The target was an ArsR/SmtB family transcription factor from Mesorhizobium, and the binder was a 63-residue minibinder.

Target sequence: MVSTNLLIRADEAADFLTVVGSPHRLLILLQLRTGAEVSVNALAEHLQIPQPLLSMHLRTLRRLRLVQTRRDSQRVYYSCNSSRVWALFSFLEEFYGEGDSEAEMRSAPAAAS

Starting binder: SDYYEEAFRELAKYAGLTEEEMYAMIRDFVEDMEEDDDADDEEEQANYQFFKRMIEVYRRKNQ

The predicted pose of the binder on its target:
């Protein structure tokens, strides 16, 4: 059984999942979730993604407000402080992070540390 | 025309997409830019024009 609110907003949830269901867009979000501001050219160089393709991905992410922009003269910088993105990566870390194969660190009693 | 066709194939290869999938993604980007009256960023506008020309070439080839 799903919550009533999720049933009402299923289209929004599906749109979010469709957008983040891209390896390139996941890598972009991973780079930006630290809160750093990054230009398109710097992201393209770091991720080894052609700048025009990266620009298109960033526009897609901005449409859902998963990233935001700040203009500084002739340059636009992208950043991400979306709680949805943070929650997404918390979820993904449970299934694809090395932490699950070393779950002892995550499950260690907090009182012992 | 040959420039845009070659760039299209290269982008599809980088993205790991078929040409049909790449076209749909570019089409969606171009349409979204055209609906945005506040899209005034120079880099984004340059990319918009690049992609718009690319899908115009693709459409003529596959009409």
């Amino acid at each position: 059984m799903v919550s009533t609110n999720l049933l009402i907003r299923a289209d929004e949830a599906a749109d979010f999942l469709t957008v983040v269901g891209s390896p390139h867009r996941l890598l972009i979000l991973l780079q930006l979730r630290t809160g750093a501001e990054v230009s398109v050219n710097a992201l393209a160089e770091h991720l080894q993604i052609p700048q025009p393709l990266l620009s298109m991905h960033l526009r897609t992410l901005r449409r859902l407000r998963l990233v935001q922009t700040r203009r500084d003269s002739q340059r636009v910088y992208y950043s991400c402080n979306s709680s949805r993105v943070w929650a997404l990566f918390s979820f993904l870390e449970e299934f694809y992070g090395e932490g699950d194969s070393e779950a002892e660190m995550r499950s260690a009693p907090a009182a012992a540390s | 025309s040959d420039y845009y066709e070659e760039a299209f194939r290269e982008l599809a290869k980088y993205a790991g997409l078929t040409e049909e999938e790449m076209y749909a993604m570019i089409r969606d980007f171009v349409e979204d830019m055209e609906e945005d009256d506040d899209a005034d960023d120079e880099e984004e506008q340059a990319n918009y024009q690049f992609f718009k020309r690319m899908i115009e070439v693709y459409r003529r080839k596959n009409q």

The target's site included H24, the stretch from Q48 to R63, and R71, Q74 and V76 in a region of strands and loops. The starting binder met it with three helices and the loop between the second and third. All structures and outcomes described here were computed, and none was measured. Each trial applied swaps to the working design, the best binder so far, and was compared with it.

## Trial 1: D32E

With D32E, in the binder's second helix, predicted binding was reduced. Aspartate had formed a salt bridge with the target's R59, whereas glutamate paired with R63, and binder M25 lost contact with target H57. The charge was unchanged, so side-chain length probably mattered. The swap was dropped.

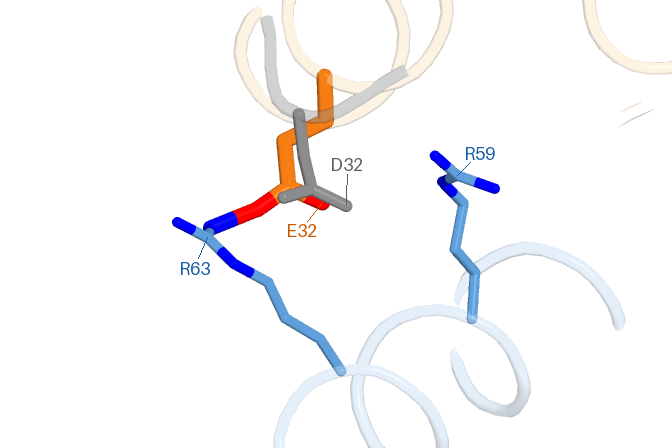
D32E beside the target's R59 and R63, with the old side chain in gray, the new one in orange and target residues in blue. In every panel, a dashed line is a polar contact in that particular model; the text counts only contacts that most of the models share.

## Trial 2: F29M/N47S

Computed binding went down sharply with F29M/N47S. In the second helix, F29 had rested against the target's M56 and R59, while N47, in the third, had touched P52 and hydrogen-bonded to S55. The variant could not be placed reliably, so its contacts were unknown. Neither swap was kept or could be blamed individually.

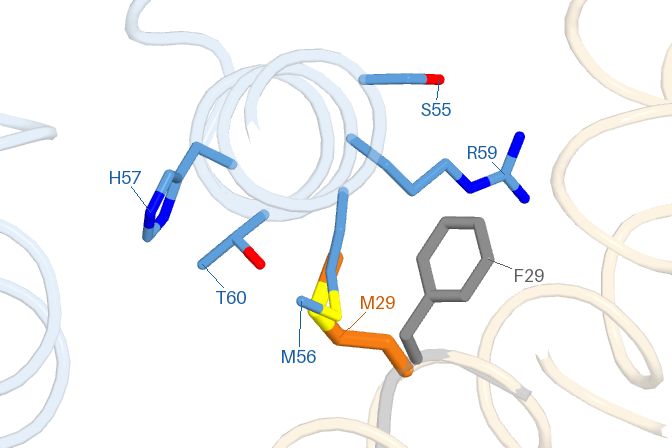
F29M laid onto the earlier pose, with the target's S55, M56, H57, R59 and T60.

## Trial 3: D32N/F50A

The modelled interface deteriorated greatly under D32N/F50A, and the starting design stayed in place. The swaps removed the charge that paired with the target's R59 and a third-helix ring that covered its P52. Either loss could have been responsible, but no dependable pose emerged to examine.

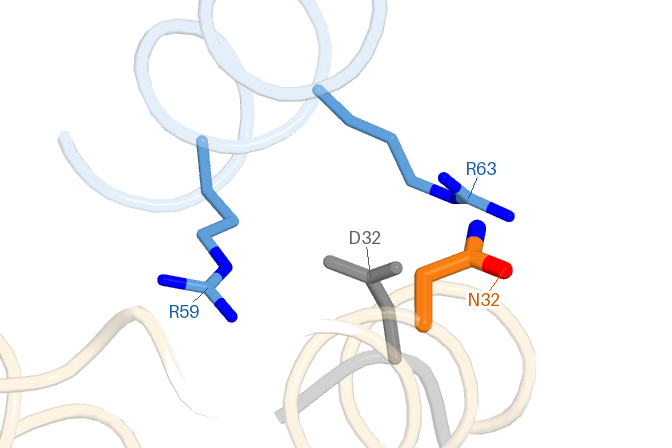
D32N near the target's R59 and R63.

## Trial 4: L11F/A15L

L11F/A15L, both in the first helix, improved predicted binding. Position 11 moved its contact from the target's P50 to L53, position 15 stayed against L53, and binder Y14 gained contact with target H24. Together, the larger nonpolar side chains may have covered the exposed leucine more fully. This variant became the working design.

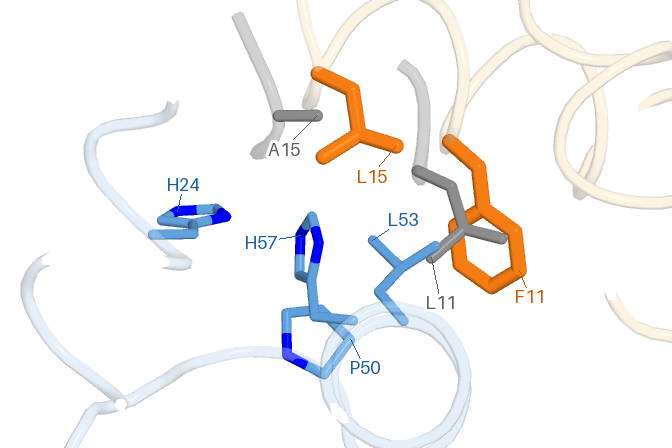
L11F/A15L with the target's H24, P50, L53 and H57.

## Trial 5: D41E/E43D

Predicted binding was reduced by D41E/E43D, which was discarded. The binder's loop residue 41 exchanged contacts with the target's R75 and V76 for a salt bridge to R71. In the third helix, the shortened residue 43 lost its hydrogen bond to target N41 and its salt bridge to R75, and only grazed V76. The new pairing apparently did not repay these losses.

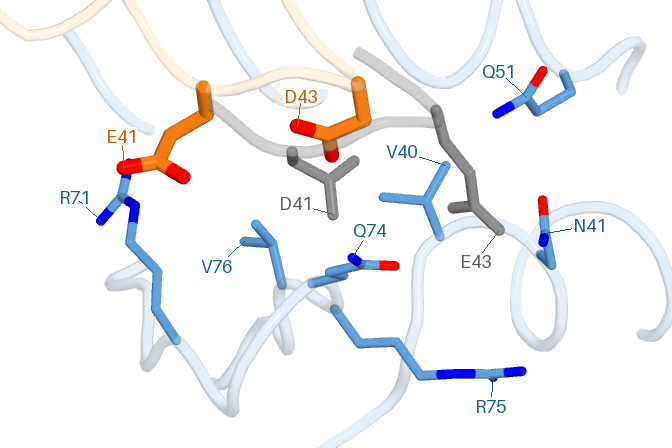
D41E/E43D among the target's V40, N41, Q51, R71, Q74, R75 and V76.

## Trial 6: D32L

Computed binding went down with D32L. In the working design, D32 formed salt bridges with the target's R59 and R63, whereas leucine merely lay against R63. As in the glutamate trial, the bridge to R59 disappeared, suggesting that a short acid suited this position. Aspartate was retained.

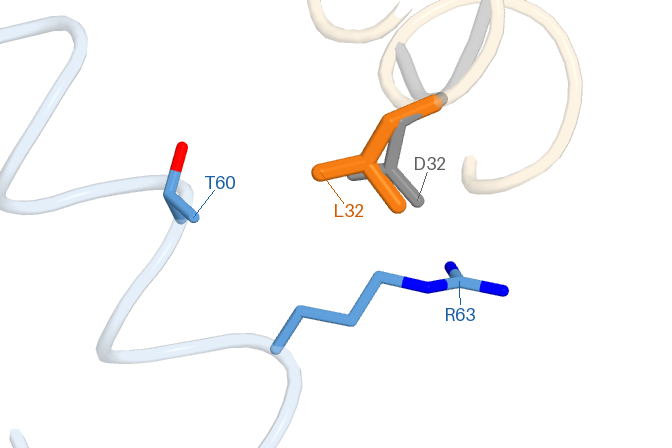
D32L near the target's T60 and R63, with the old binder laid onto the new pose.

## Trial 7: L15E/I26A

The modelled interface improved with L15E/I26A, and both swaps were carried forward. Glutamate kept leucine's contact with the target's L53 and added hydrogen bonds to H24 and H57, plausibly because it offered a nonpolar stem with a polar tip. In the second helix, alanine largely gave up isoleucine's contact with target M56, while binder F11 reached target P52. This trial did not separate the two swaps' contributions.

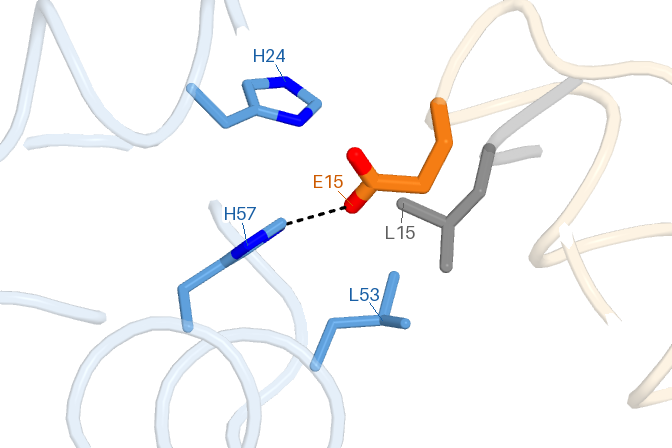
L15E with the target's H24, L53 and H57.

## Trial 8: E15K

E15K greatly reduced predicted binding and was not kept. Lysine lost the hydrogen bonds to the target's H24 and H57 and the contact with L53, and only brushed P23. Unlike glutamate, it cannot accept hydrogen bonds, and its positive charge was probably unwelcome on this arginine-rich surface.

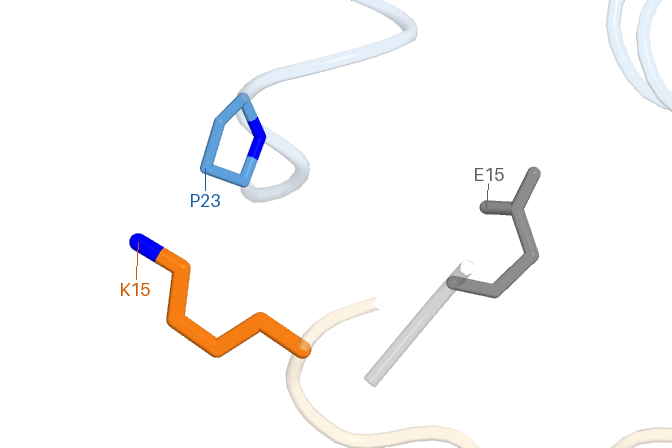
E15K near the target's P23, with the old binder laid onto the new pose.

## Trial 9: Y14F

With Y14F, in the first helix, computed binding went up. Tyrosine had touched the target's H24 and P50 and hydrogen-bonded to the backbone of Q48. Phenylalanine gave up that bond but added contacts with I49 and L53, suggesting that the ring settled better into this largely nonpolar patch without its hydroxyl. The swap joined the working design.

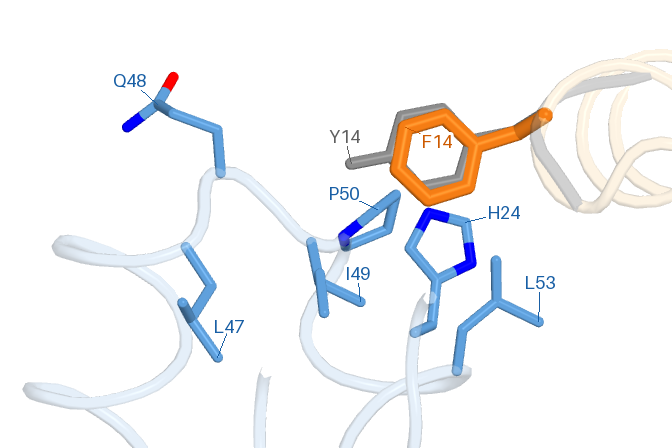
Y14F among the target's H24, L47, Q48, I49, P50 and L53.

## Trial 10: D41S

Predicted binding was improved by D41S, which was adopted. The loop aspartate had by now little contact beyond a glancing one with the target's V76, whereas serine sat against Q74. Binder D36 gained a salt bridge to target R62 as binder E44 lost one, and binder M22 reached target L53. A small neutral residue may have let the loop seat more comfortably.

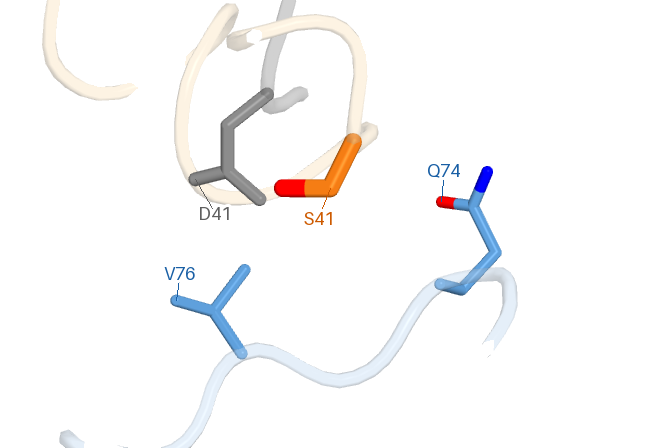
D41S with the target's Q74 and V76.

## Trial 11: F14A/N47Y

F14A/N47Y made the modelled interface deteriorate markedly and was set aside. Alanine scarcely reached the target patch that F14 had covered. Tyrosine kept a hydrogen bond to target Q51 but lost the one to S55, and binder D36 lost its bridges to target R62 and R71. Removing the F14 ring was a plausible cause, although the tyrosine could also have contributed.

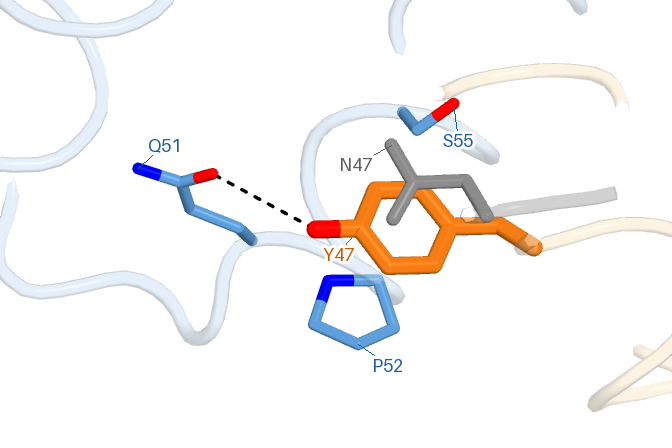
N47Y against the target's Q51, P52 and S55.

## Trial 12: D36N/D38Q

After D36N/D38Q, computed binding went down, so both loop aspartates stayed. D36 had formed salt bridges with the target's R59, R62 and R71, but asparagine hardly met even R59. Residue 38 shifted its backbone hydrogen bond from target R71 to R59, and the binder's contacts with target Q74 were lost. Neutral amides probably held the loop less well against these arginines.

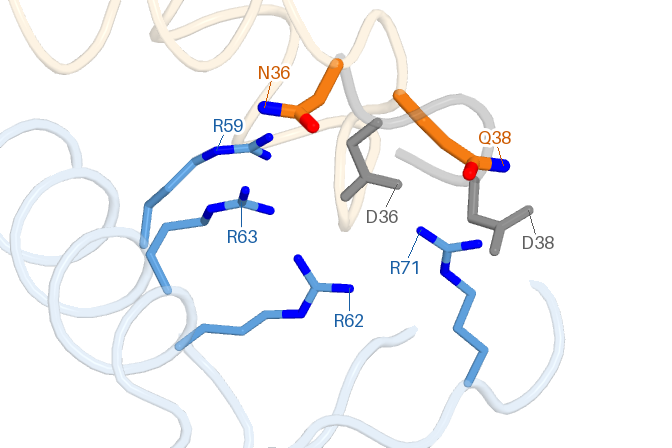
D36N/D38Q with the target's R59, R62, R63 and R71.

## Trial 13: E43N/N47L

Predicted binding was reduced for E43N/N47L, and neither swap was retained. Residue 43 traded hydrogen bonds with the target's N41 and Q51 for one with S55. Leucine at 47 still touched P52 but could not reproduce asparagine's bonds to Q51 and S55. The pose shifted and binder F11 left target P50 and P52, suggesting that these polar contacts had helped align the binder.

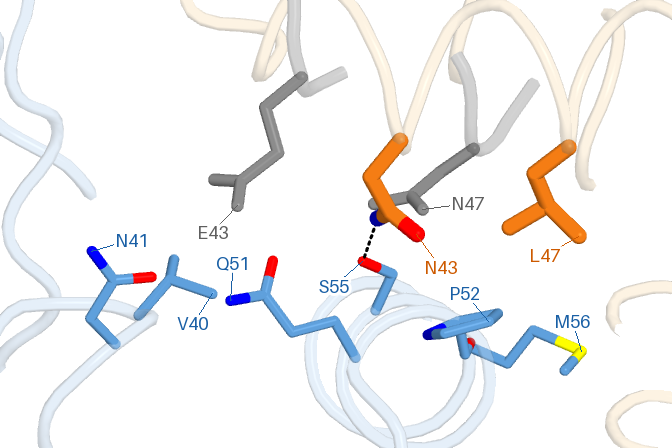
E43N/N47L among the target's V40, N41, Q51, P52, S55 and M56.

## Trial 14: E44I

The modelled interface deteriorated with E44I, in the third helix. Glutamate had formed salt bridges with the target's R59 and R71, while isoleucine found no lasting partner. Binder M22 also lost contact with target L53 and M56. The position appeared to need a charged side chain, and glutamate was kept.

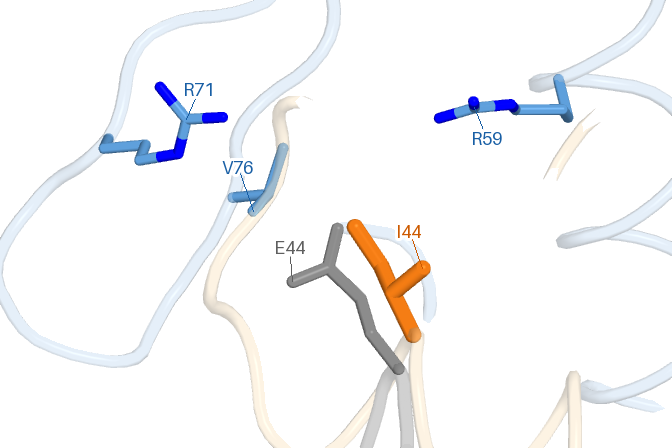
E44I near the target's R59, R71 and V76.

## Trial 15: A26I

A26I restored the original residue, and computed binding went down. Isoleucine regained contact with the target's M56, but binder F11, E15 and M22 lost contact with target P52, H24 and L53, respectively. Its bulk may have kept neighboring side chains from settling onto the target. Alanine remained in the working design.

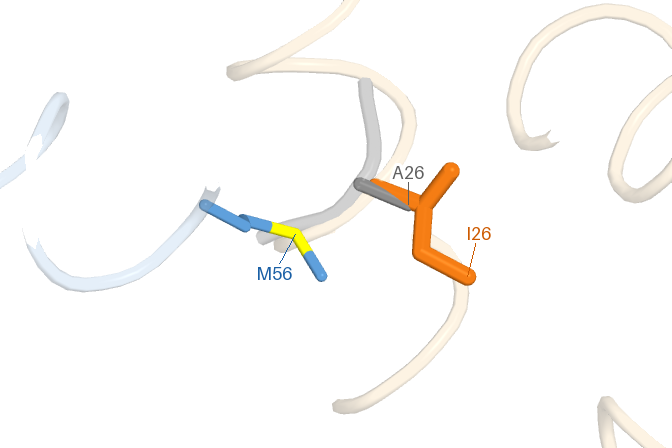
A26I beside the target's M56.

## Trial 16: D32W/M33Q

D32W/M33Q, in the second helix, caused a large reduction in predicted binding and was rejected. Tryptophan lay against the target's T60 and R63 and made a backbone hydrogen bond to R59, but the salt bridge was gone. Glutamine largely lost methionine's contact with R59, and binder D36 lost its bridge to target R71. Poorer support around R59 was a likely cause, to which either swap could have contributed.

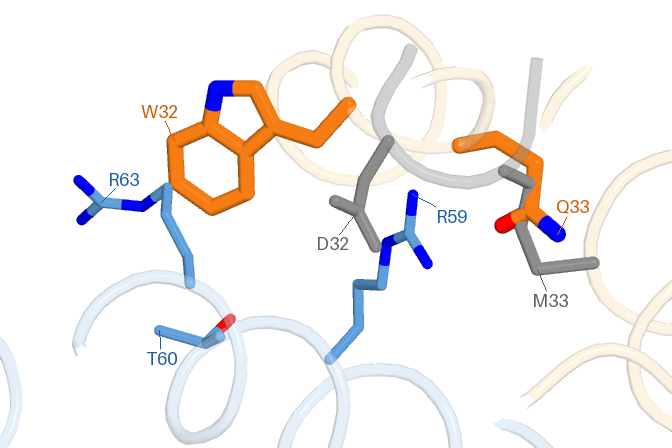
D32W/M33Q with the target's R59, T60 and R63.

The best design overall was the one reached in trial 10, which differed from the start by L11F/Y14F/A15E/I26A/D41S. Its predicted binding was greatly improved, and its interface was modelled with confidence.

Final binder: SDYYEEAFREFAKFEGLTEEEMYAMARDFVEDMEEDDDADSEEEQANYQFFKRMIEVYRRKNQ

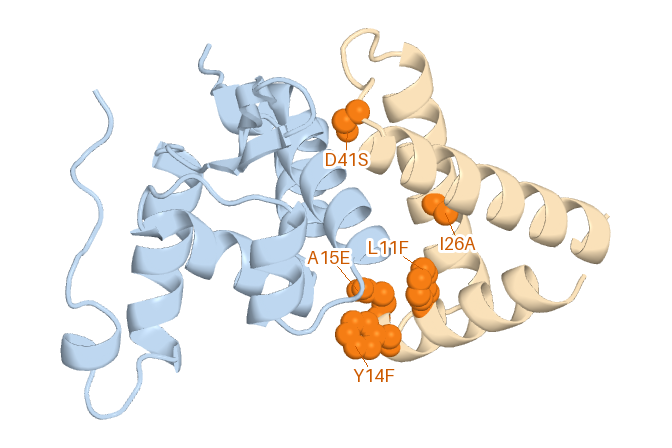
The whole final complex, with the target in pale blue, the binder in pale orange and side chains that differ from the start as orange spheres.

Taken together, the predictions favored nonpolar cover for the target's P50, P52, L53 and M56. The binder supplied it through phenylalanines at 11, 14, 29, 50 and 51 and methionines at 22 and 25, although several of these were never tested alone. At the edges of this patch, the favored design used E15 to hydrogen-bond with target H24 and H57, E43 with target N41 and Q51, and N47 with target Q51 and S55. The target's R59, R62 and R71 were best met by acidic side chains at binder positions 32, 36 and 44, with M33 lying against R59. Small residues were preferred at binder positions 26 and 41.

The predictions argued against a positive charge at binder position 15, a hydroxyl on the ring at 14, added bulk at 26, and neutral replacements for the acids facing the arginines. Keeping the charge was not always sufficient, since even glutamate was modelled as a poorer fit than aspartate at 32.